# Side-chain recognition between a minibinder and a Chloroflexota DUF7689 protein

The target is a DUF7689 domain-containing protein from Chloroflexota.

Target sequence: MDSQRERYFPNLIRGQYQDTSSEDPFYNCIAWSVGDESRWWQPSGRAEHYWPPGFPIDDYSVNTLVAVFQQFGFELCETADLDQGYEKIAVYASPDRDYAHTARQLVDGRWASKMGEWEDIEHDTVDVLEGQTYGTAQTFLHRPTDGE

Starting binder sequence: GRRRSARSRRLRRLRARMLDQFDQMIEMAREDGDDEIAELLEEMRSASPDERERKLDELEDIMRTRRDLPPYYHIFFFLLFKRVKKYNRELRRQ

Predicted structure:
Amino acid sequence: MDSQRERYFPNLIRGQYQDTSSEDPFYNCIAWSVGDESRWWQPSGRAEHYWPPGFPIDDYSVNTLVAVFQQFGFELCETADLDQGYEKIAVYASPDRDYAHTARQLVDGRWASKMGEWEDIEHDTVDVLEGQTYGTAQTFLHRPTDGE
Amino acid sequence: GRRRSARSRRLRRLRARMLDQFDQMIEMAREDGDDEIAELLEEMRSASPDERERKLDELEDIMRTRRDLPPYYHIFFFLLFKRVKKYNRELRRQ
Repeated sequence: MDSQRERYFPNLIRGQYQDTSSEDPFYNCIAWSVGDESRWWQPSGRAEHYWPPGFPIDDYSVNTLVAVFQQFGFELCETADLDQGYEKIAVYASPDRDYAHTARQLVDGRWASKMGEWEDIEHDTVDVLEGQTYGTAQTFLHRPTDGE
Repeated sequence: GRRRSARSRRLRRLRARMLDQFDQMIEMAREDGDDEIAELLEEMRSASPDERERKLDELEDIMRTRRDLPPYYHIFFFLLFKRVKKYNRELRRQ
């Protein structure tokens, strides 16, 4: 077990996750949430980062991220519950409503997270990754699955 | 008036969150033995808002080119970038 990961994500100590073996430094959790595995998404204005045209640079608010996801077919939904026929994402934010992380729901209702350059993890509930680093999972979005 | 007082409180809160993020990352870099990263973060912490933004580019270049960094540094750099930009954006608002 990676003690550095548990140091920064204290709810991992309770054993409610498993590692997957994939890691790729070219894309992050936000890119992955929309199915982009080729770019790092961040509203930084830097040439190596992607942000969709028409959305403000230097704006890390949850409201802007929701608008970005809505352009990709997502709609807000009220809960973390598994909705048959939909794919779902959770947005983690600090109390100031700036996002820090997104997670994707698996077909069985568990969650998968891409955590920087660490190995990806699957975790039973969204609260497994809550804490000082990512904040809390307060916002959920879903869209119909593509022929699954 | 009250709008000025509310903005001043918000600026102090944003500044405190940014500085706390710097302090956390400086401690992290020192514990990992990375004096280069720790010293840059200390310079940024004490820098003016404009200089701090310019040094974010330097830090990002280091993060992109160094292949020996622990994997969690990218998480914390994302958080730091966010905090610095939010504080500076609020400073520039009328």

All structures here are computer models, and every effect on binding is predicted from them rather than measured.

## Helix 4 near target W118, helix 1 near target D96

Step 1 tests the swap P71H against the parent, meaning the best binder so far. Binding is predicted to be worse, and the parent stays. The binder's P71, on helix 4, rests against target E117 and W118. Histidine keeps W118 but trades E117 for a hydrogen bond to target E119. The compact proline ring may suit this spot better than a larger polar group.

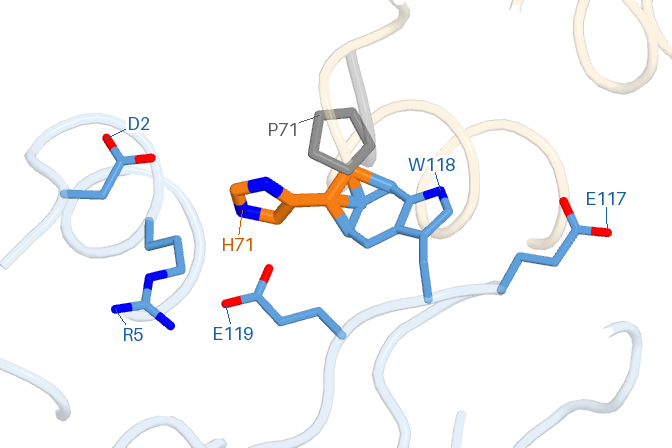
P71H near target E117, W118 and E119, with the old side chain in gray, the new one in orange and target residues in blue. In every panel, a dashed line is a polar contact in that particular model; some don't hold up in repeat predictions, and the text doesn't count them.

Step 2 makes R17S, which registers as a likely neutral change in predicted affinity. The binder's R17, on helix 1, lies against target D96 and forms a salt bridge with it, while the short serine has no stable contact. The bridge appears dispensable, and the parent is unchanged.

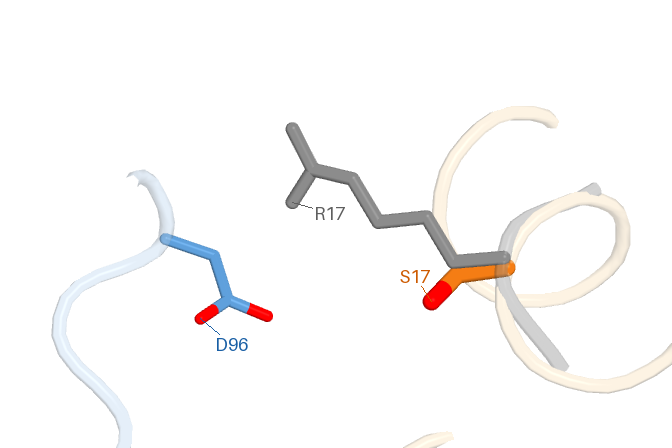
R17S beside target D96.

In step 3, the binder bearing R17K is expected to hold the target about as well as the parent. Lysine preserves the positive charge and the bridge to target D96, though not arginine's packing. Keeping the bridge gives no more benefit than removing it, and R17 stays.

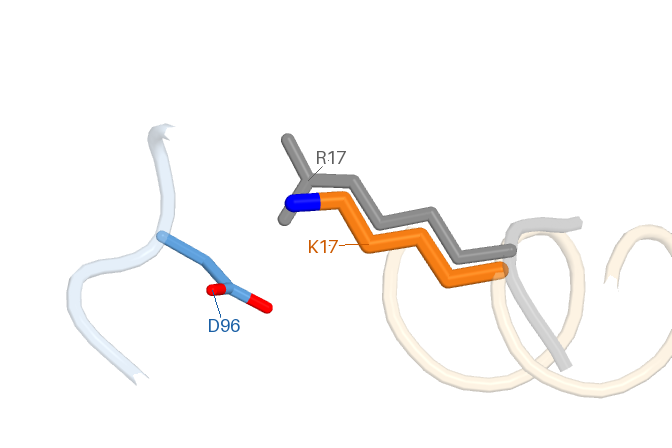
R17K beside target D96.

Step 4 combines P71R/Y72F/F78M, all on helix 4, and seems to diminish predicted affinity sharply. The binder's R71 leaves target E117 and pairs with E119, while F72 keeps the tyrosine's contacts with target Q4, Y8 and W118. The binder's F78 lies against target Q42, Y60 and Y99, but methionine reaches only Q42. Lost aromatic packing is a plausible cause, though the proline replacement could also contribute. The set is dropped.

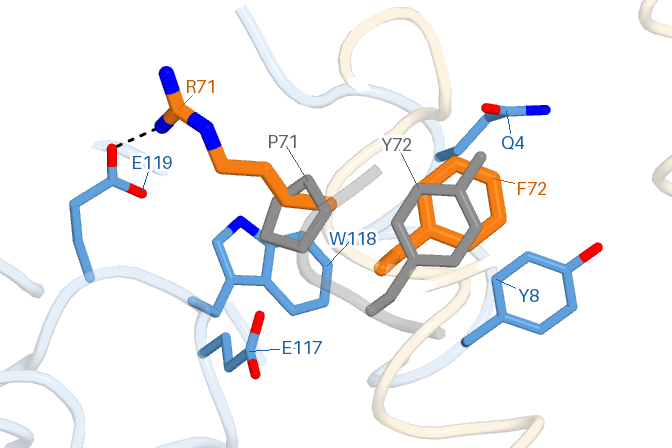
P71R/Y72F with target Q4, Y8, E117, W118 and E119.

## Along helix 4

Step 5 is F81R, and its computed effect is favorable for binding. The binder's F81 only grazes target Q42, R46 and Y60. Arginine lies against target S44 and donates a hydrogen bond to its backbone. A long side chain with a polar tip seems to use this loop better than a ring that scarcely reaches it. This variant becomes the parent.

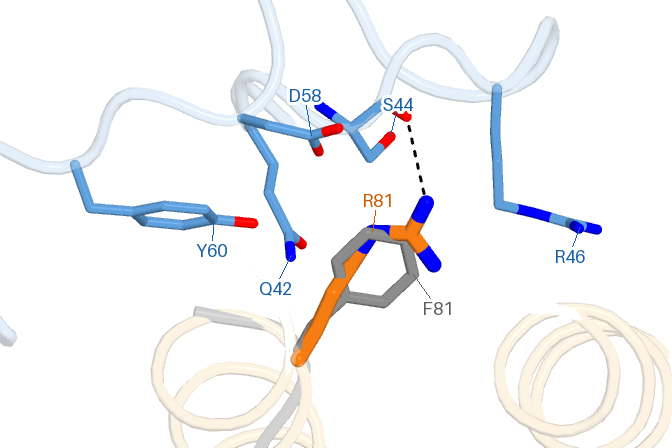
F81R among target Q42, S44, R46, D58 and Y60.

Step 6 tries R83K, which by the model probably does not alter affinity. The binder's R83 bridges to target D96 in the starting design, but has no lasting target contact in this parent, and neither does lysine. Exchanging one positive side chain for another seems to matter little here, and the swap is not kept.

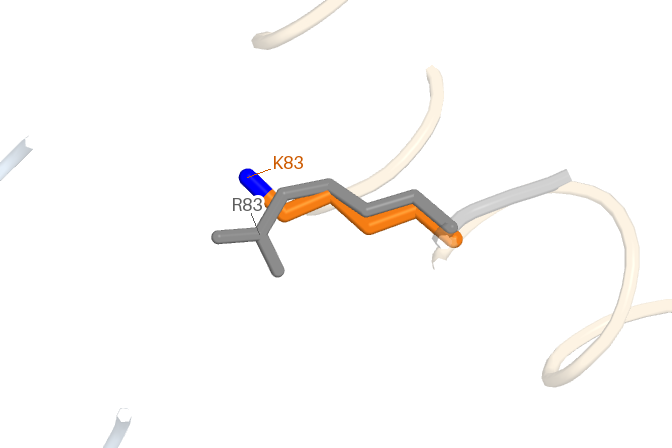
R83K, with no target residue near enough to draw.

Step 7 compares M28L/Y72I/H74K with the parent, and predicted binding is judged better. On binder helix 1, L28 only brushes target Q4 and Y8, where methionine rests on Y8. On helix 4, Y72 contacts target W118 in this parent, whereas isoleucine contacts both Y8 and W118. The binder's K74 gives up histidine's hydrogen bond to target E117 but lies against E117 and W40.

A branched hydrocarbon between aromatic rings and a positive charge near a glutamate both make chemical sense, but no swap can be credited separately. All three are carried forward.

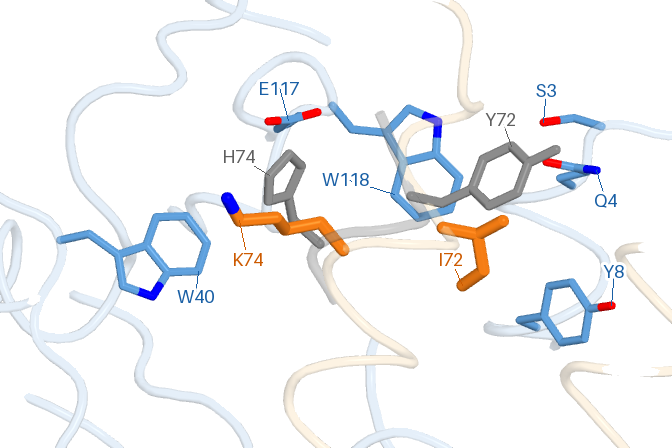
Y72I/H74K with target Q4, Y8, W40, E117 and W118.

## The target's R46 loop and the surface around Y8

Step 8, E60G/F76Y/L79I, points to a large loss of predicted affinity. The binder's E60, on helix 3, lies along target R46 and hydrogen-bonds to H49, while glycine hardly meets R46. On helix 4, Y76 still contacts target Y8, but I79 keeps only T133 of leucine's partners, target A100 and T133. Thinner packing and glycine's tendency to loosen a helix could both be responsible. The parent stands.

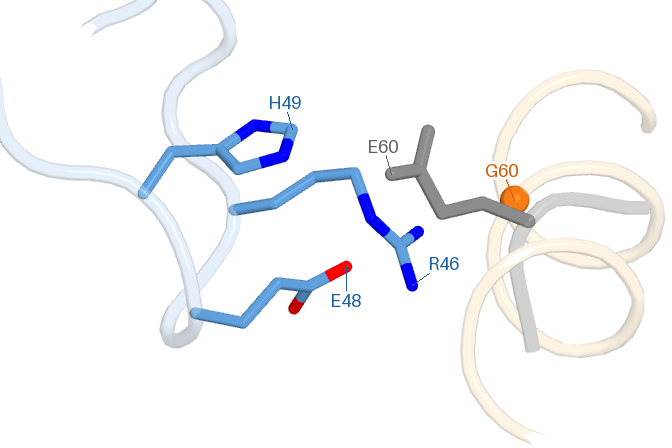
E60G near target R46, E48 and H49.

Step 9 returns to R83K in the newer parent, and the variant is expected to stick to the target about equally well. Again neither side chain at binder position 83 makes a persistent target contact, so arginine remains.

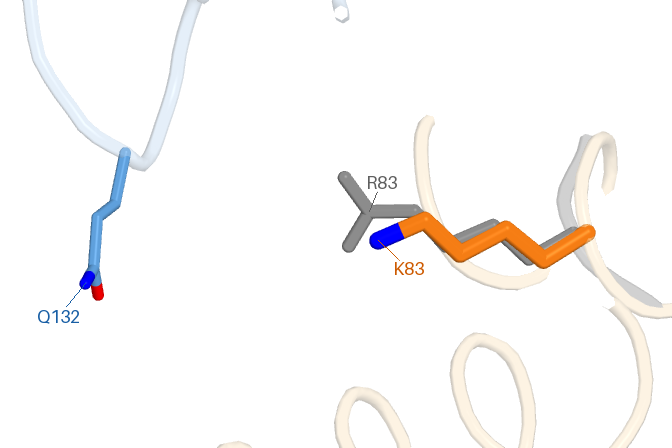
R83K near target Q132.

Step 10 brings L28Y/D61E/I72L, which appear to weaken modelled binding. The binder's Y28 gains packing against target Q4, E61 keeps the aspartate's bridge to target R46, and L72 touches target Y8 and W118 as isoleucine does. Elsewhere, binder R64 loses its hold on target E48, and binder P71 loses target E117. The swapped residues' own contacts do not explain the decline, though the bulkier or reshaped side chains may shift their neighbors. None is adopted.

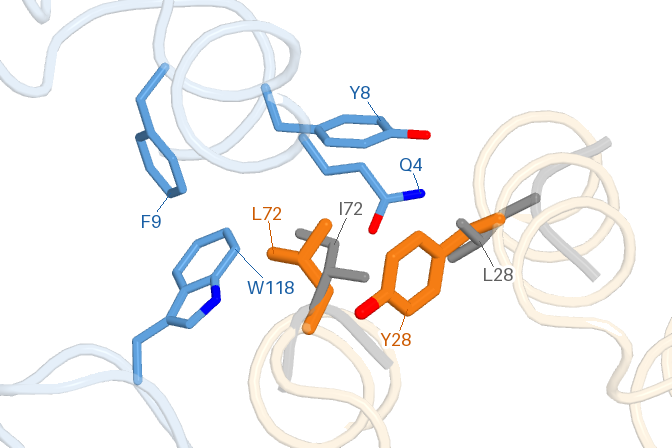
L28Y/I72L with target Q4, Y8, F9 and W118.

Step 11 is D57N, with a predicted effect that is neutral for binding. The binder's D57, on helix 3, forms a salt bridge with target R46, and asparagine replaces it with a hydrogen bond. An uncharged acceptor seems sufficient, perhaps because binder D61 still offers R46 a negative charge. D57 is retained.

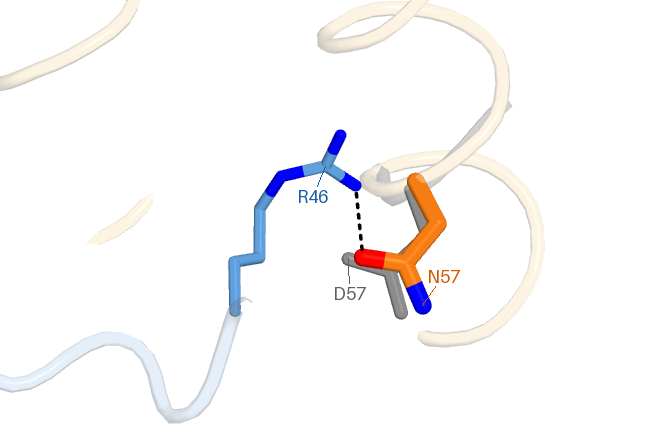
D57N beside target R46.

## The aromatic patch and the charged rim

Step 12 introduces I75K, which according to the model probably lowers affinity a great deal. The binder's I75, on helix 4, sits against the aromatic side chains of target F9, W118 and Y134. Lysine keeps Y134 and finds a hydrogen bond to target H101, but loses F9 and W118. Placing a charge in this nonpolar setting likely costs more in lost water and packing than the hydrogen bond repays. Isoleucine stays.

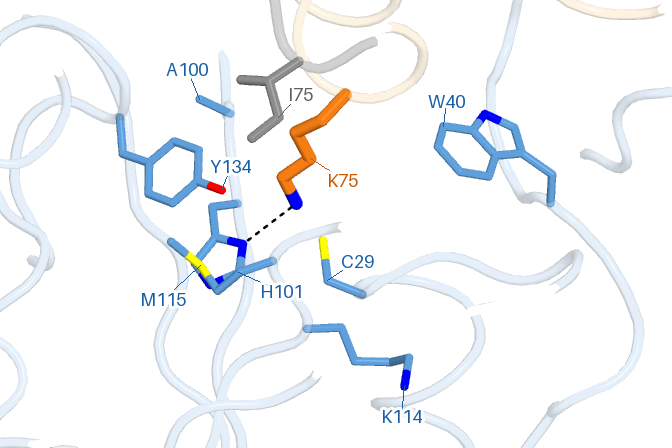
I75K among target W40, A100, H101, M115 and Y134.

Step 13 sets R64K against the parent, and computed binding is judged equivalent. Either side chain at this helix 3 position lies against target E48 and forms a salt bridge with it, despite the like charge of target R46 nearby. Arginine's particular shape appears unnecessary, and the parent is unchanged.

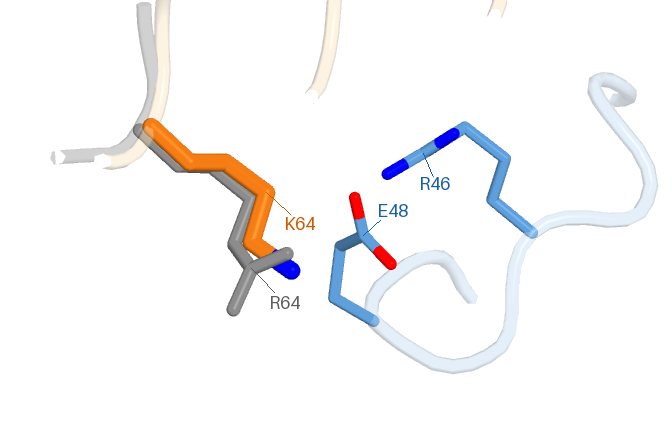
R64K near target R46 and E48.

Step 14 makes R17E, which registers as little or no change in predicted affinity. The binder's bridge from position 17 to target D96 becomes an encounter between negative charges, while binder K86 picks up a bridge to D96. That may compensate, but together with the serine and lysine results, it suggests that charge at position 17 matters little. The swap is set aside.

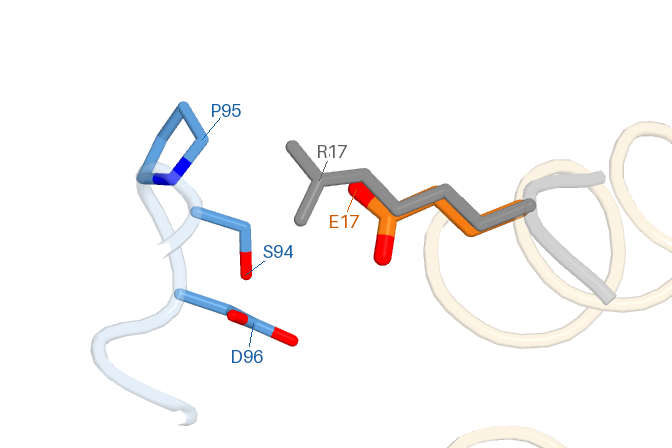
R17E near target S94, P95 and D96.

## Around target Y60 and the loop from P95 to Y99

In step 15, the binder bearing R13A/Q24H/F78L is expected to hold the target less well than the parent. The helix 1 swaps change little directly: binder position 13 has no stable contact before or after, and position 24 loses only a glancing one with target Q132. The binder's L78, however, merely skims target W40 and Q42, giving up phenylalanine's packing on Q42, Y60 and Y99. The missing ring is the likeliest cause, although it is not tested alone. The parent is kept.

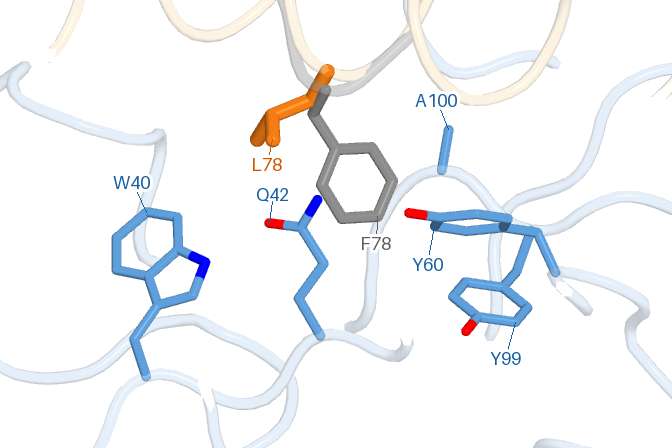
F78L with target W40, Q42, Y60, Y99 and A100.

Step 16, F76P, appears to reduce predicted affinity severely. Proline at this binder position still touches target Y8, as phenylalanine does, but elsewhere binder K74 loses target W40 and binder R64 loses its bridge to target E48. Proline has no backbone NH for helical hydrogen bonding, so it probably distorts helix 4, which supplies much of the interface. F76 stays.

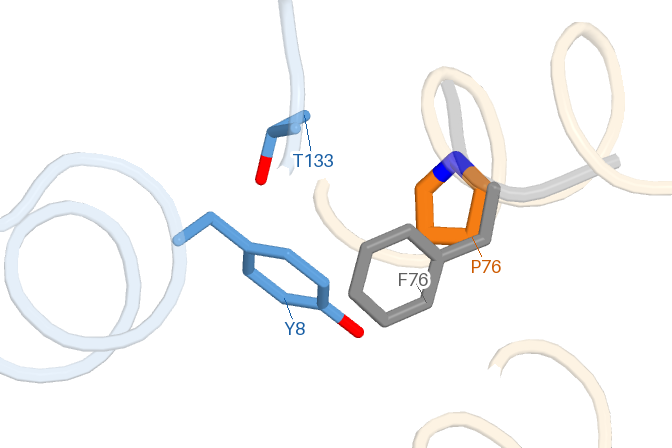
F76P near target Y8 and T133.

Step 17 combines R17F/F78T/R81L, and the modelled effect is unfavorable for binding. The binder's F17 exchanges the salt bridge for packing on target P95 and D96, and L81 rests on target Y60 where arginine rests on S44. The small T78 scarcely reaches target Q42 and loses Y60 and Y99. This fits the other replacements of F78, though removing R81 may also cost something. The set is not carried forward.

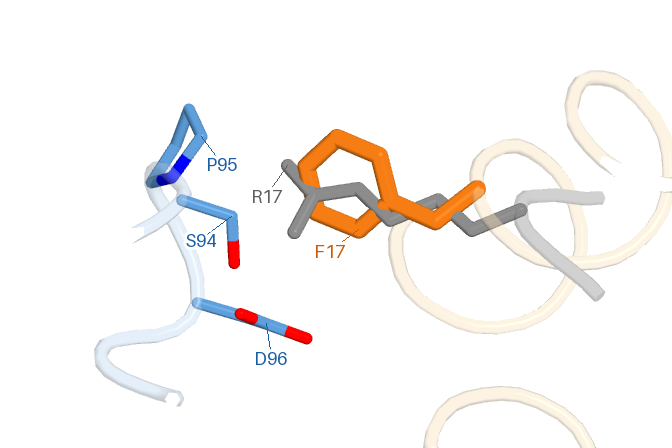
R17F near target S94, P95 and D96.

Step 18 tests K82V, which in the model probably raises affinity. The binder's K82, on helix 4, lies against target Y60 and D98 and hydrogen-bonds to the backbone of target Y99. Valine gives up that bond but keeps both packing partners. Meanwhile binder R81 gains contact with target Y60, and binder L14 with target D96. A short nonpolar side chain may let the surfaces settle together without the cost of partly burying a charge. The swap is kept.

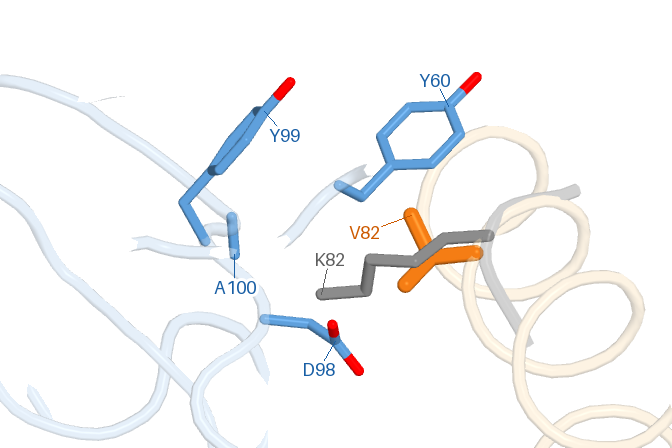
K82V with target Y60, D98, Y99 and A100.

## What this target asks of a binder

The best design carries M28L/Y72I/H74K/F81R/K82V. It is predicted to bind far better than the starting binder, and its interface is modelled with confidence.

Final binder sequence: GRRRSARSRRLRRLRARMLDQFDQMIELAREDGDDEIAELLEEMRSASPDERERKLDELEDIMRTRRDLPPIYKIFFFLLRVRVKKYNRELRRQ

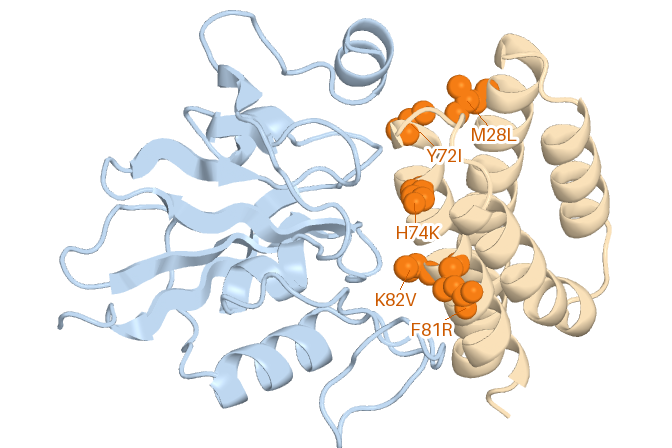
The whole final complex, with the target in pale blue, the binder in pale orange and side chains that differ from the start as orange spheres.

The predictions favor an unbroken helix 4 with a largely nonpolar face. Binder P71, I72, I75 and F76 cover the region of target Y8 and W118, and the large predicted loss with lysine argues for a hydrophobic side chain at 75. Further along, binder L79 meets target A100 and T133, and F78 spans target Q42, Y60, Y99 and A100. Every variant lacking that phenylalanine fares worse, although each has other swaps too. Beside target Y60, the models prefer a small nonpolar valine to lysine at binder position 82, and a long polar arginine to phenylalanine at 81, where it also reaches target S44.

Around this face, the favored design matches charges. Binder K74, K85, K86 and R89 pair with target E117, D58, D98 and D59 respectively, and binder E31 pairs with target R7. On helix 3, binder D57, E60 and D61 meet target R46, while R64 meets target E48. The rim positions tested alone are forgiving: binder 57 accepts asparagine, 64 and 83 accept lysine, and 17 tolerates even a reversed charge.

The predictions argue against a charge at binder position 75, proline within helix 4 at 76, histidine in place of P71 and, less directly, a smaller side chain at 78. At 71 and 75, a new hydrogen bond does not make up for the change, so the models favor preserving nonpolar fit over adding polar contacts at its expense.